Substitutions at the interface of a minibinder with FliS

The target was FliS from Alphaproteobacteria, a secretion chaperone that keeps flagellin from polymerizing before export. The site addressed by the 66-residue minibinder was a largely helical surface bordered by loops.

Target sequence: MNYGYDEVMTASQPHLLVMLYREALAALKASTVAIERGDIEMRWRASSKATNIIAHLYLTLDLERGGDVARNLSRIYTYILRRLPDINLKNDPGPAQESASLLEPLLTSWENLDIQISHINKGTTLNDSN

Starting binder sequence: MTEKQKARKKIKKIANDELNKAGLSPDKRPKFLVFLALLLIMIEEDEIDEEEAEKRLREEMKEIQQ

Folding the sequences together gives this model.
Amino acid sequence: MNYGYDEVMTASQPHLLVMLYREALAALKASTVAIERGDIEMRWRASSKATNIIAHLYLTLDLERGGDVARNLSRIYTYILRRLPDINLKNDPGPAQESASLLEPLLTSWENLDIQISHINKGTTLNDSN
Amino acid sequence: MTEKQKARKKIKKIANDELNKAGLSPDKRPKFLVFLALLLIMIEEDEIDEEEAEKRLREEMKEIQQ
């Protein structure tokens, strides 16, 4: 099985991105709650899950062909990946909150695109009456 | 293609070739991908060169495969 480019690009479809962003945001919130409750094990699991998702998103970027959008996403994911270790190293919810604030507008954009694609598909059988 | 682009492409190719040969258990794959993402970031930000990145990649793969 090739880890490479083809496998990563398959995961970039809008509905898959929406799912991944939602999972990352849920994990970031869970790490904040874990800090509030003193639950060290959940903090590690939640921050690791968020980190894994963002690393996956970073690796899916086509920096050679993706233009300004790919470069902008690269900078955002890089920043997040550099900040997330402080959740555990400093028992600090700030990086999770900051990362969520960066991801939420992107999620909104992916959700809007996913809705548009859904309306195109429904348009072949049911047009905009809903 | 820039020297950084060449270095990142080489590192990705080495990682892909080794994963295809050996495979990773599902529980080790997320850690490896985080490592790879951070390694590529270090190249992009001029923190390490290609030779150091390849060394770190091969060391990590030995540990994962054992």
């Amino acid at each position: 099985m090739n880890y490479g480019y083809d496998e990563v690009m398959t995961a970039s479809q809008p509905h898959l991105l929406v799912m991944l962003y939602r999972e990352a945001l849920a994990a970031l919130k869970a790490s904040t709650v874990a800090i509030e409750r003193g639950d060290i094990e959940m903090r590690w699991r939640a921050s690791s899950k968020a980190t894994n998702i963002i690393a996956h998103l970073y690796l899916t970027l086509d920096l050679e062909r993706g233009g300004d959008v790919a470069r902008n996403l690269s900078r955002i994911y890089t920043y997040i990946l550099r900040r997330l270790p402080d959740i555990n190293l400093k028992n600090d919810p700030g990086p999770a909150q900051e990362s969520a604030s960066l991801l939420e507008p992107l999620l909104t954009s992916w959700e809007n695109l996913d809705i548009q694609i859904s309306h195109i598909n429904k348009g072949t059988t049911l047009n905009d009456s809903n | 293609m820039t020297e950084k682009q060449k270095a990142r492409k080489k590192i990705k190719k080495i990682a892909n070739d080794e994963l295809n040969k050996a495979g990773l258990s599902p529980d080790k794959r997320p850690k490896f991908l985080v490592f790879l993402a951070l390694l590529l970031i270090m190249i992009e930000e001029d923190e390490i060169d290609e030779e150091e990145a390849e060394k770190r990649l091969r060391e990590e793969m030995k540990e994962i495969q054992q």

All structures and binding effects described here were predicted by computation, and none was measured.

The starting binder engaged FliS mainly through helix 2. Binder P30 and V34 lay against target N52, with V34 also reaching T51 and A55. Binder L33, L36 and A37 gathered around target L59, and binder I41 sat among target Y58, T78 and L81. Binder E45, late in the helix, and E47, in the following loop, formed salt bridges with target R82. Each step applied one or two substitutions to the baseline, the best binder up to that point, and was compared with it.

1. R29F+E45L ranked far lower than the starting design. Position 29, in helix 2, made no lasting target contact with either side chain. Leucine at 45 gave up the salt bridge to target R82 and met target L113 in a different binding pose. Exchanging a charge for a hydrophobic group may have favored another surface, although the effects of the two substitutions could not be separated.

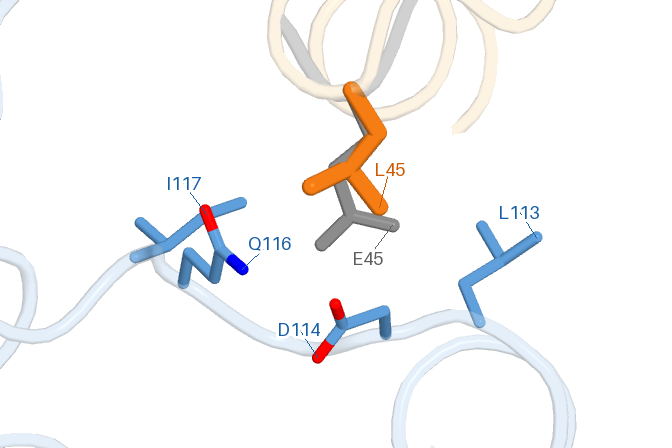
E45L near target L113, D114, Q116 and I117, with the old binder laid onto the new pose (old side chain gray, new orange, target residues blue). In every panel, a dashed line is a polar contact in that particular model; the text goes by what most predictions agree on, which may be fewer bonds.

2. E45K was predicted to be strongly deleterious. The glutamate had paired with target R82, whereas the lysine only grazed T78 and R82. A new contact between binder A37 and target Y58 did not make up the difference. The likely cost was the exchange of an attractive charge for a repulsive one beside the arginine.

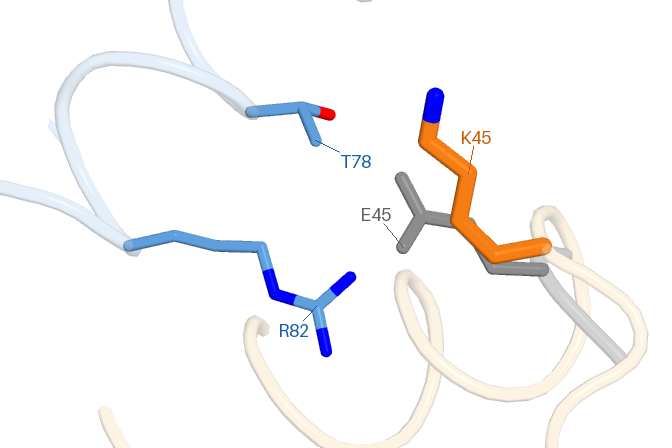
E45K with target T78 and R82.

3. E47L underperformed in silico by a wide margin. The loop glutamate had also formed a salt bridge with target R82, and the leucine variant could not be placed reliably on FliS. A side chain offering neither charge nor hydrogen bonds was presumably a poor neighbor for arginine.

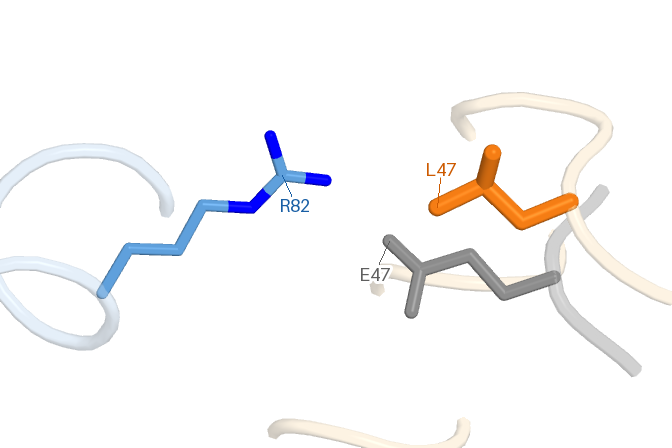
E47L with target R82.

4. L33K was predicted to be roughly neutral and was not retained. Lysine rested against target L59, as leucine had. Its long aliphatic stem could plausibly supply a similar nonpolar contact from helix 2 while leaving the charged tip in solvent.

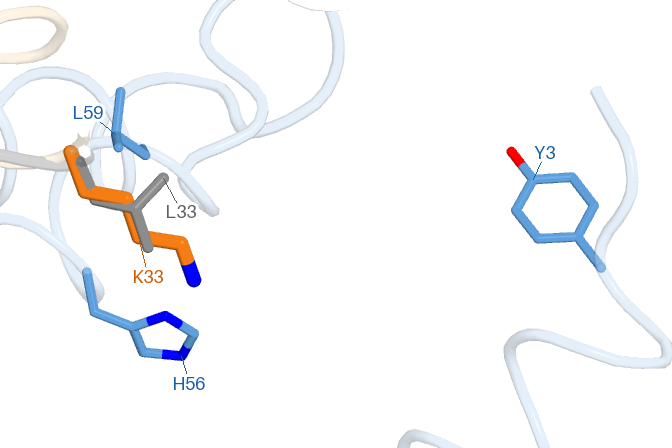
L33K with target Y3, H56 and L59.

5. With I41Y, the design ranked far lower. Isoleucine had fitted among target Y58, T78 and L81, and no dependable pose emerged for the tyrosine variant. The large, rigid ring may have exceeded the space between these residues.

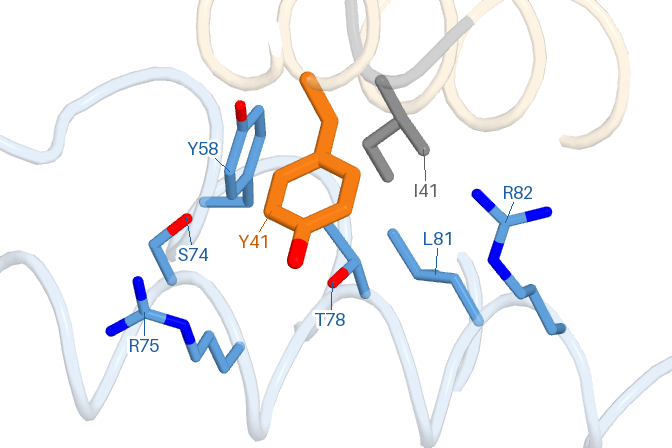
I41Y among target Y58, S74, R75, T78, L81 and R82.

6. L36I+L38I, both in helix 2, ranked lower. Binder residue 36 stayed against target L59, but residue 38 lost its faint contact with target L81, and binder P30 parted from target N52. Isoleucine branches closer to the backbone than leucine, which may have altered how the helix was seated. Neither substitution was tested alone.

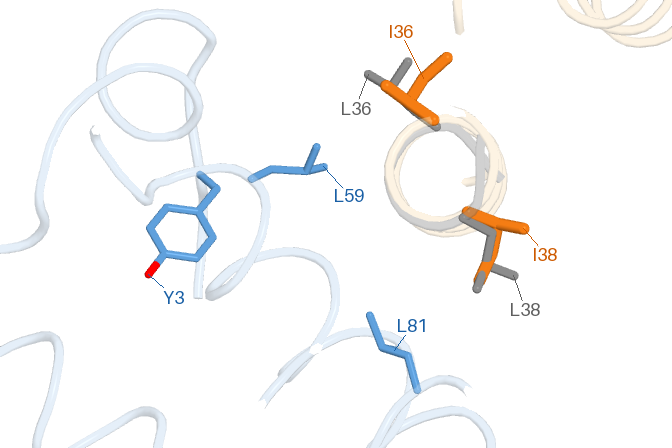
L36I+L38I with target Y3, L59 and L81.

7. L19A+I41F was predicted to be highly deleterious. Binder L19, in helix 1, had made no persistent target contact, while I41 had lain against target Y58, T78 and L81. The variant's position on FliS was uncertain. This result with a second aromatic residue at 41 was consistent with crowding, but shortening L19 could also have disturbed the binder's own fold.

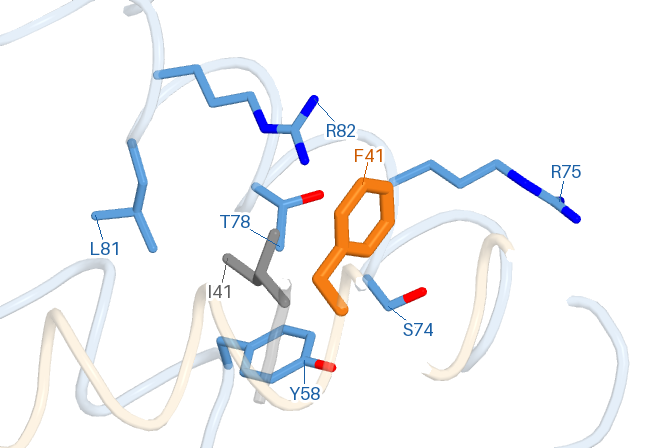
I41F among target Y58, S74, R75, T78, L81 and R82.

8. Q5L+M42A far outperformed the starting design in silico and became the baseline. Glutamine at 5 had no stable partner, whereas leucine lay against target loop residues L63 and E64. Binder R8, also in helix 1, gained contacts with target Y58 and L63. In helix 2, residue 42 only brushed target R82 before and after, and binder E45 lost its salt bridge. Recruitment of helix 1 through a hydrophobic contact was a plausible explanation, though a contribution from M42A could not be excluded.

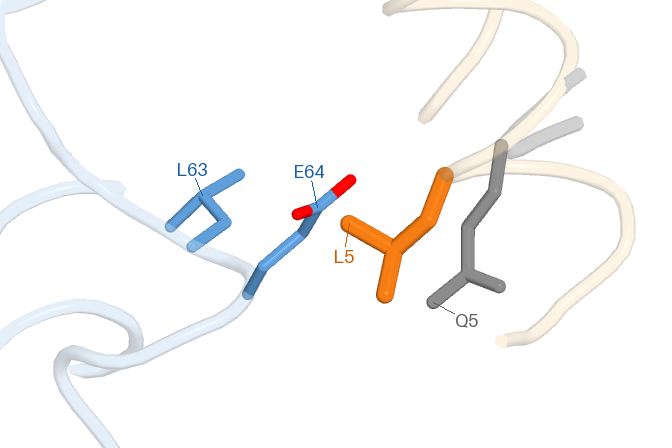
Q5L with target L63 and E64.

9. E3P+R29E ranked higher and was carried forward. Neither position had a sustained target contact before or after, so local contacts did not explain the gain. Elsewhere, binder R8 acquired a hydrogen bond to the backbone of target Y58, while binder L5 lost contact with target E64. An indirect effect was possible, since proline is often well accommodated at the start of a helix and R29E made the binder's surface more acidic around that position.

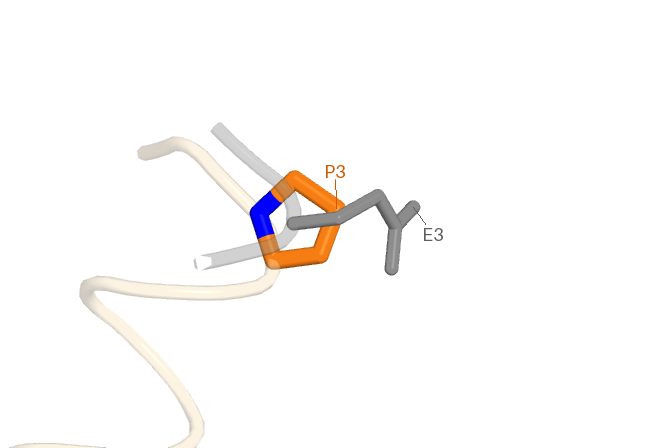
E3P, with no target residue close enough to be drawn.

10. P30E+E47Q ranked about level with the baseline, which was kept. Glutamate at 30 preserved the contact with target N52 and added a hydrogen bond to it, while glutamine at 47 gave up the salt bridge to target R82. A gain at one position may have offset a loss at the other, or a neutral polar residue may simply have been tolerable at 47.

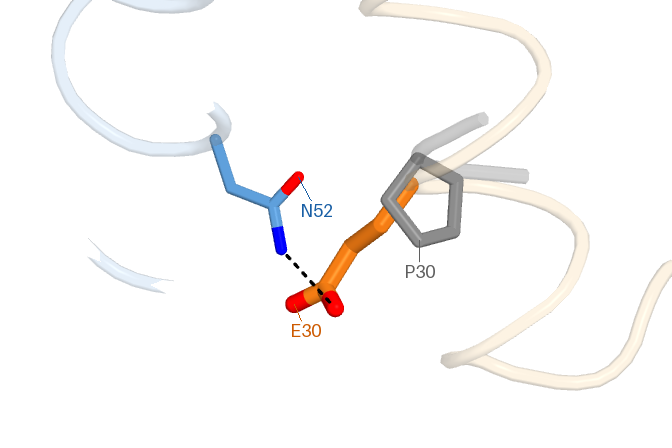
P30E with target N52.

11. E45K+E47R severely underperformed in silico. In the baseline, binder E45 lay at the fringe of target T78 and R82, and E47 held the salt bridge to R82. With both charges reversed, no reliable complex was predicted, probably because the new basic residues were repelled by the arginine.

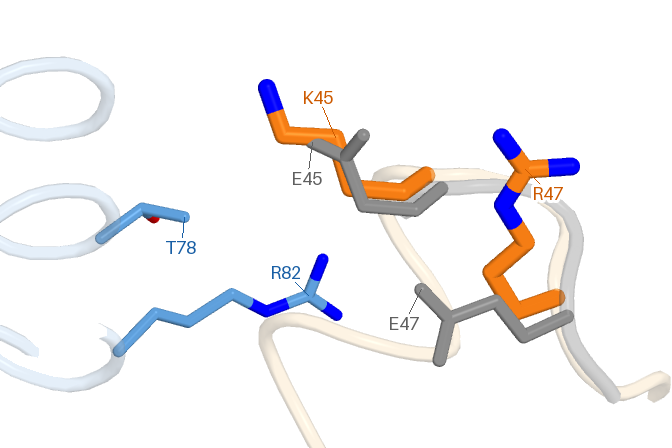
E45K+E47R near target T78 and R82, with the variant laid onto the earlier design's pose.

12. R8E+E47K ranked far lower. Binder R8 had lain against target Y58 and L63 and made hydrogen bonds to Y58, including its backbone, while E47 had paired with target R82. The variant lacked a well-defined pose. Glutamate has neither the reach nor the hydrogen-bond donors of arginine, but its effect could not be distinguished from that of the charge reversal at 47.

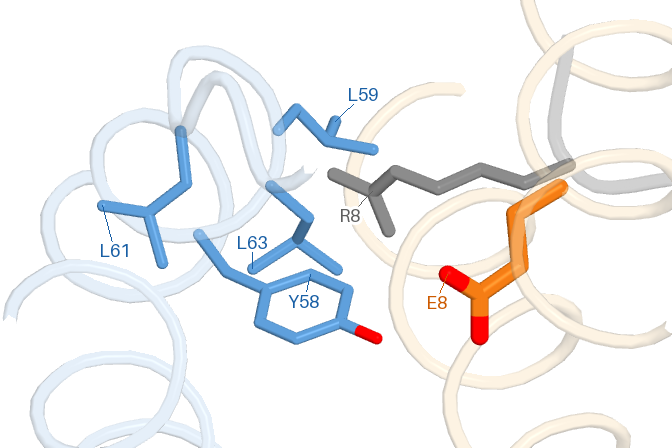
R8E with target Y58, L59, L61 and L63.

13. The single substitution L5F was predicted to be strongly deleterious. Leucine had contacted target L63, whereas phenylalanine lay against E64. Binder R8 lost its hydrogen bonds to target Y58, and binder K9 lost a salt bridge to target E64. The bulkier ring apparently unsettled the neighboring polar contacts of helix 1, suggesting that hydrophobicity alone was insufficient at position 5.

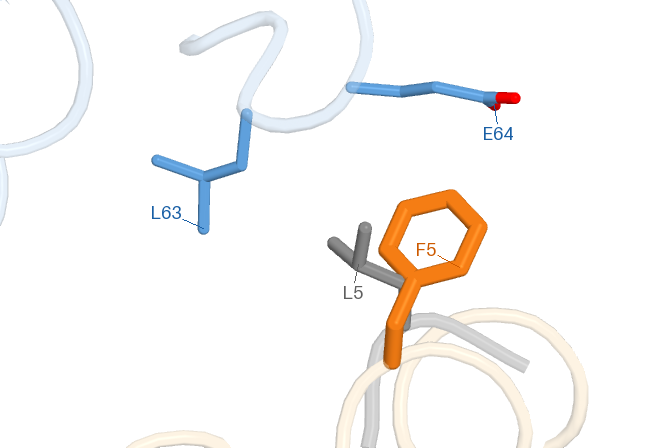
L5F with target L63 and E64.

14. M1Y+I41M fell far below the baseline in the ranking. At the binder's N-terminus, tyrosine lost the marginal contact that methionine had made with target E64. Methionine at 41 still met target Y58, T78 and L81 and extended to R82, but binder V34 separated from target A55, and binder L40 from target Y58. The longer side chain may have held helix 2 slightly off the surface, although M1Y could have shared responsibility.

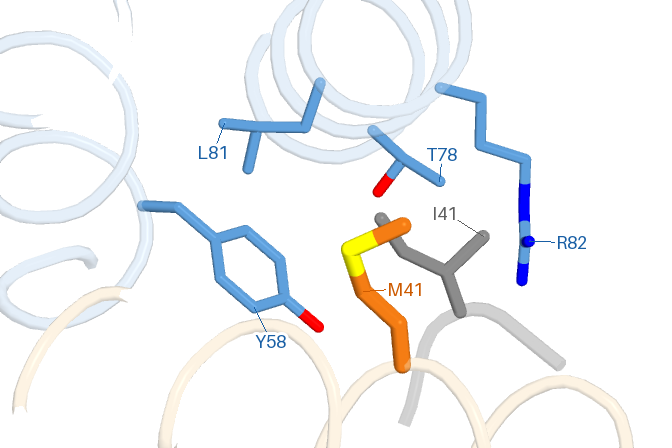
I41M with target Y58, T78, L81 and R82.

15. E47K alone greatly underperformed in silico. The salt bridge to target R82 was replaced by a close approach of like charges, making repulsion the likely cause. This substitution could therefore have accounted for the outcome of step 12, leaving the cost of R8E unresolved.

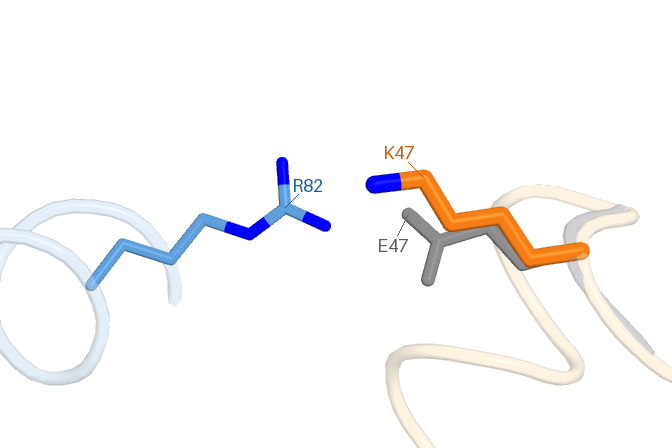
E47K near target R82, with the old binder laid onto the new pose.

16. P30N was predicted to be beneficial and entered the baseline. Asparagine lay against target N52, as proline had, and binder V34 lost its contact with target A55, so the contacts gave no clear reason for the gain. A small polar amide may have suited the neighboring target asparagine, or removing proline may have relaxed the backbone early in helix 2.

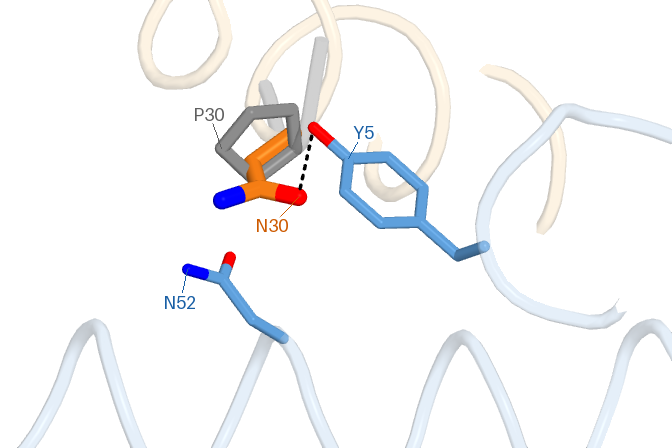
P30N with target Y5 and N52.

17. L33I+I41P ranked far lower. Binder residue 33 kept its contact with target L59 but lost Y5, and residue 41 kept target Y58 and T78 but lost L81. The pose shifted, and binder R8 no longer bonded to the backbone of target Y58. Proline, which lacks a backbone amide hydrogen, probably distorted helix 2, although its effect was not isolated from that of L33I.

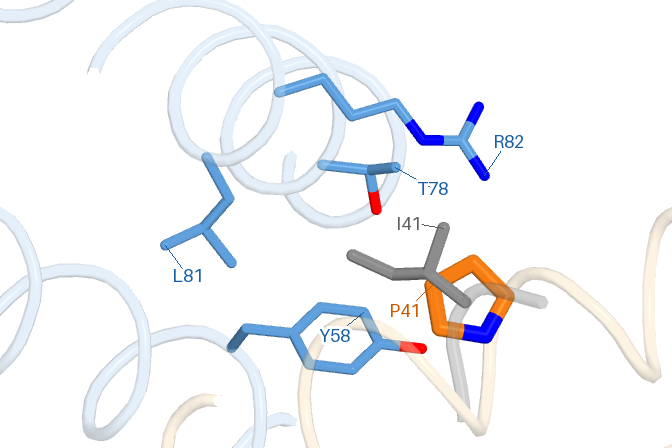
I41P with target Y58, T78, L81 and R82.

18. For L5Q+E45L, the predicted effect was strongly deleterious. In the baseline from step 16, binder L5 touched both L63 and E64 of the target, and binder E45 again formed a salt bridge with target R82. The variant could not be positioned with any certainty. It had lost a hydrophobic side chain from helix 1 and a charge from helix 2, and either loss might have been responsible.

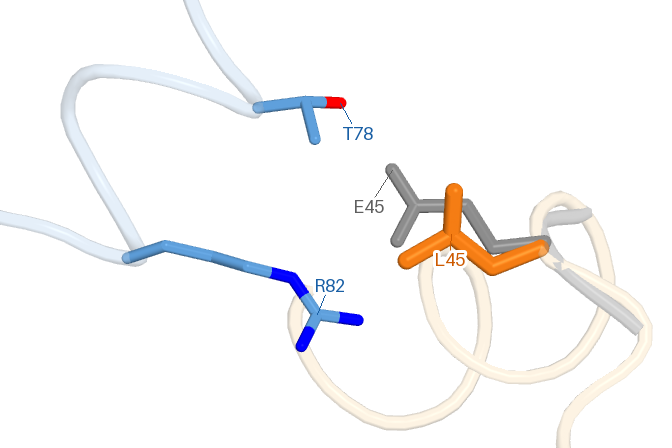
E45L near target T78 and R82, with the variant laid onto the earlier design's pose.

The best design overall was that of step 16, carrying E3P+Q5L+R29E+P30N+M42A. It ranked far higher than the starting binder, and its interface was predicted with confidence.

Final binder sequence: MTPKLKARKKIKKIANDELNKAGLSPDKENKFLVFLALLLIAIEEDEIDEEEAEKRLREEMKEIQQ

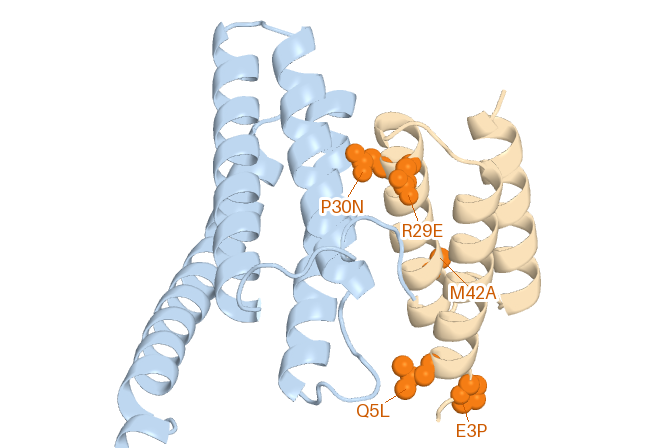
The whole final complex, with the target pale blue, the binder pale orange and the side chains that differ from the start as orange spheres.

Taken together, the predictions favored a binder that engaged FliS with both helix 1 and helix 2. Helix 2 supplied the nonpolar center, with binder L33, L36 and A37 around target L59, V34 on target T51, L38 on target L81, and L40 on target Y58. At binder position 41, among target Y58, T78 and L81, isoleucine was preferred: every variant with an aromatic residue, methionine or proline there ranked far lower, though only tyrosine was tested alone. Position 33 tolerated lysine, and position 30, beside target N52, favored asparagine over proline.

On helix 1, the favored arrangement placed leucine at 5 against target L63 and E64, where phenylalanine fared much worse. Alongside it, binder R8 hydrogen-bonded to target Y58, K9 paired with target E64, and K12 bonded to the backbone of target L59. Near target R82, the predictions favored glutamates at binder positions 45 and 47, with glutamine at 47 tolerated in combination with P30E. They argued against placing either leucine or a positive charge at these two positions.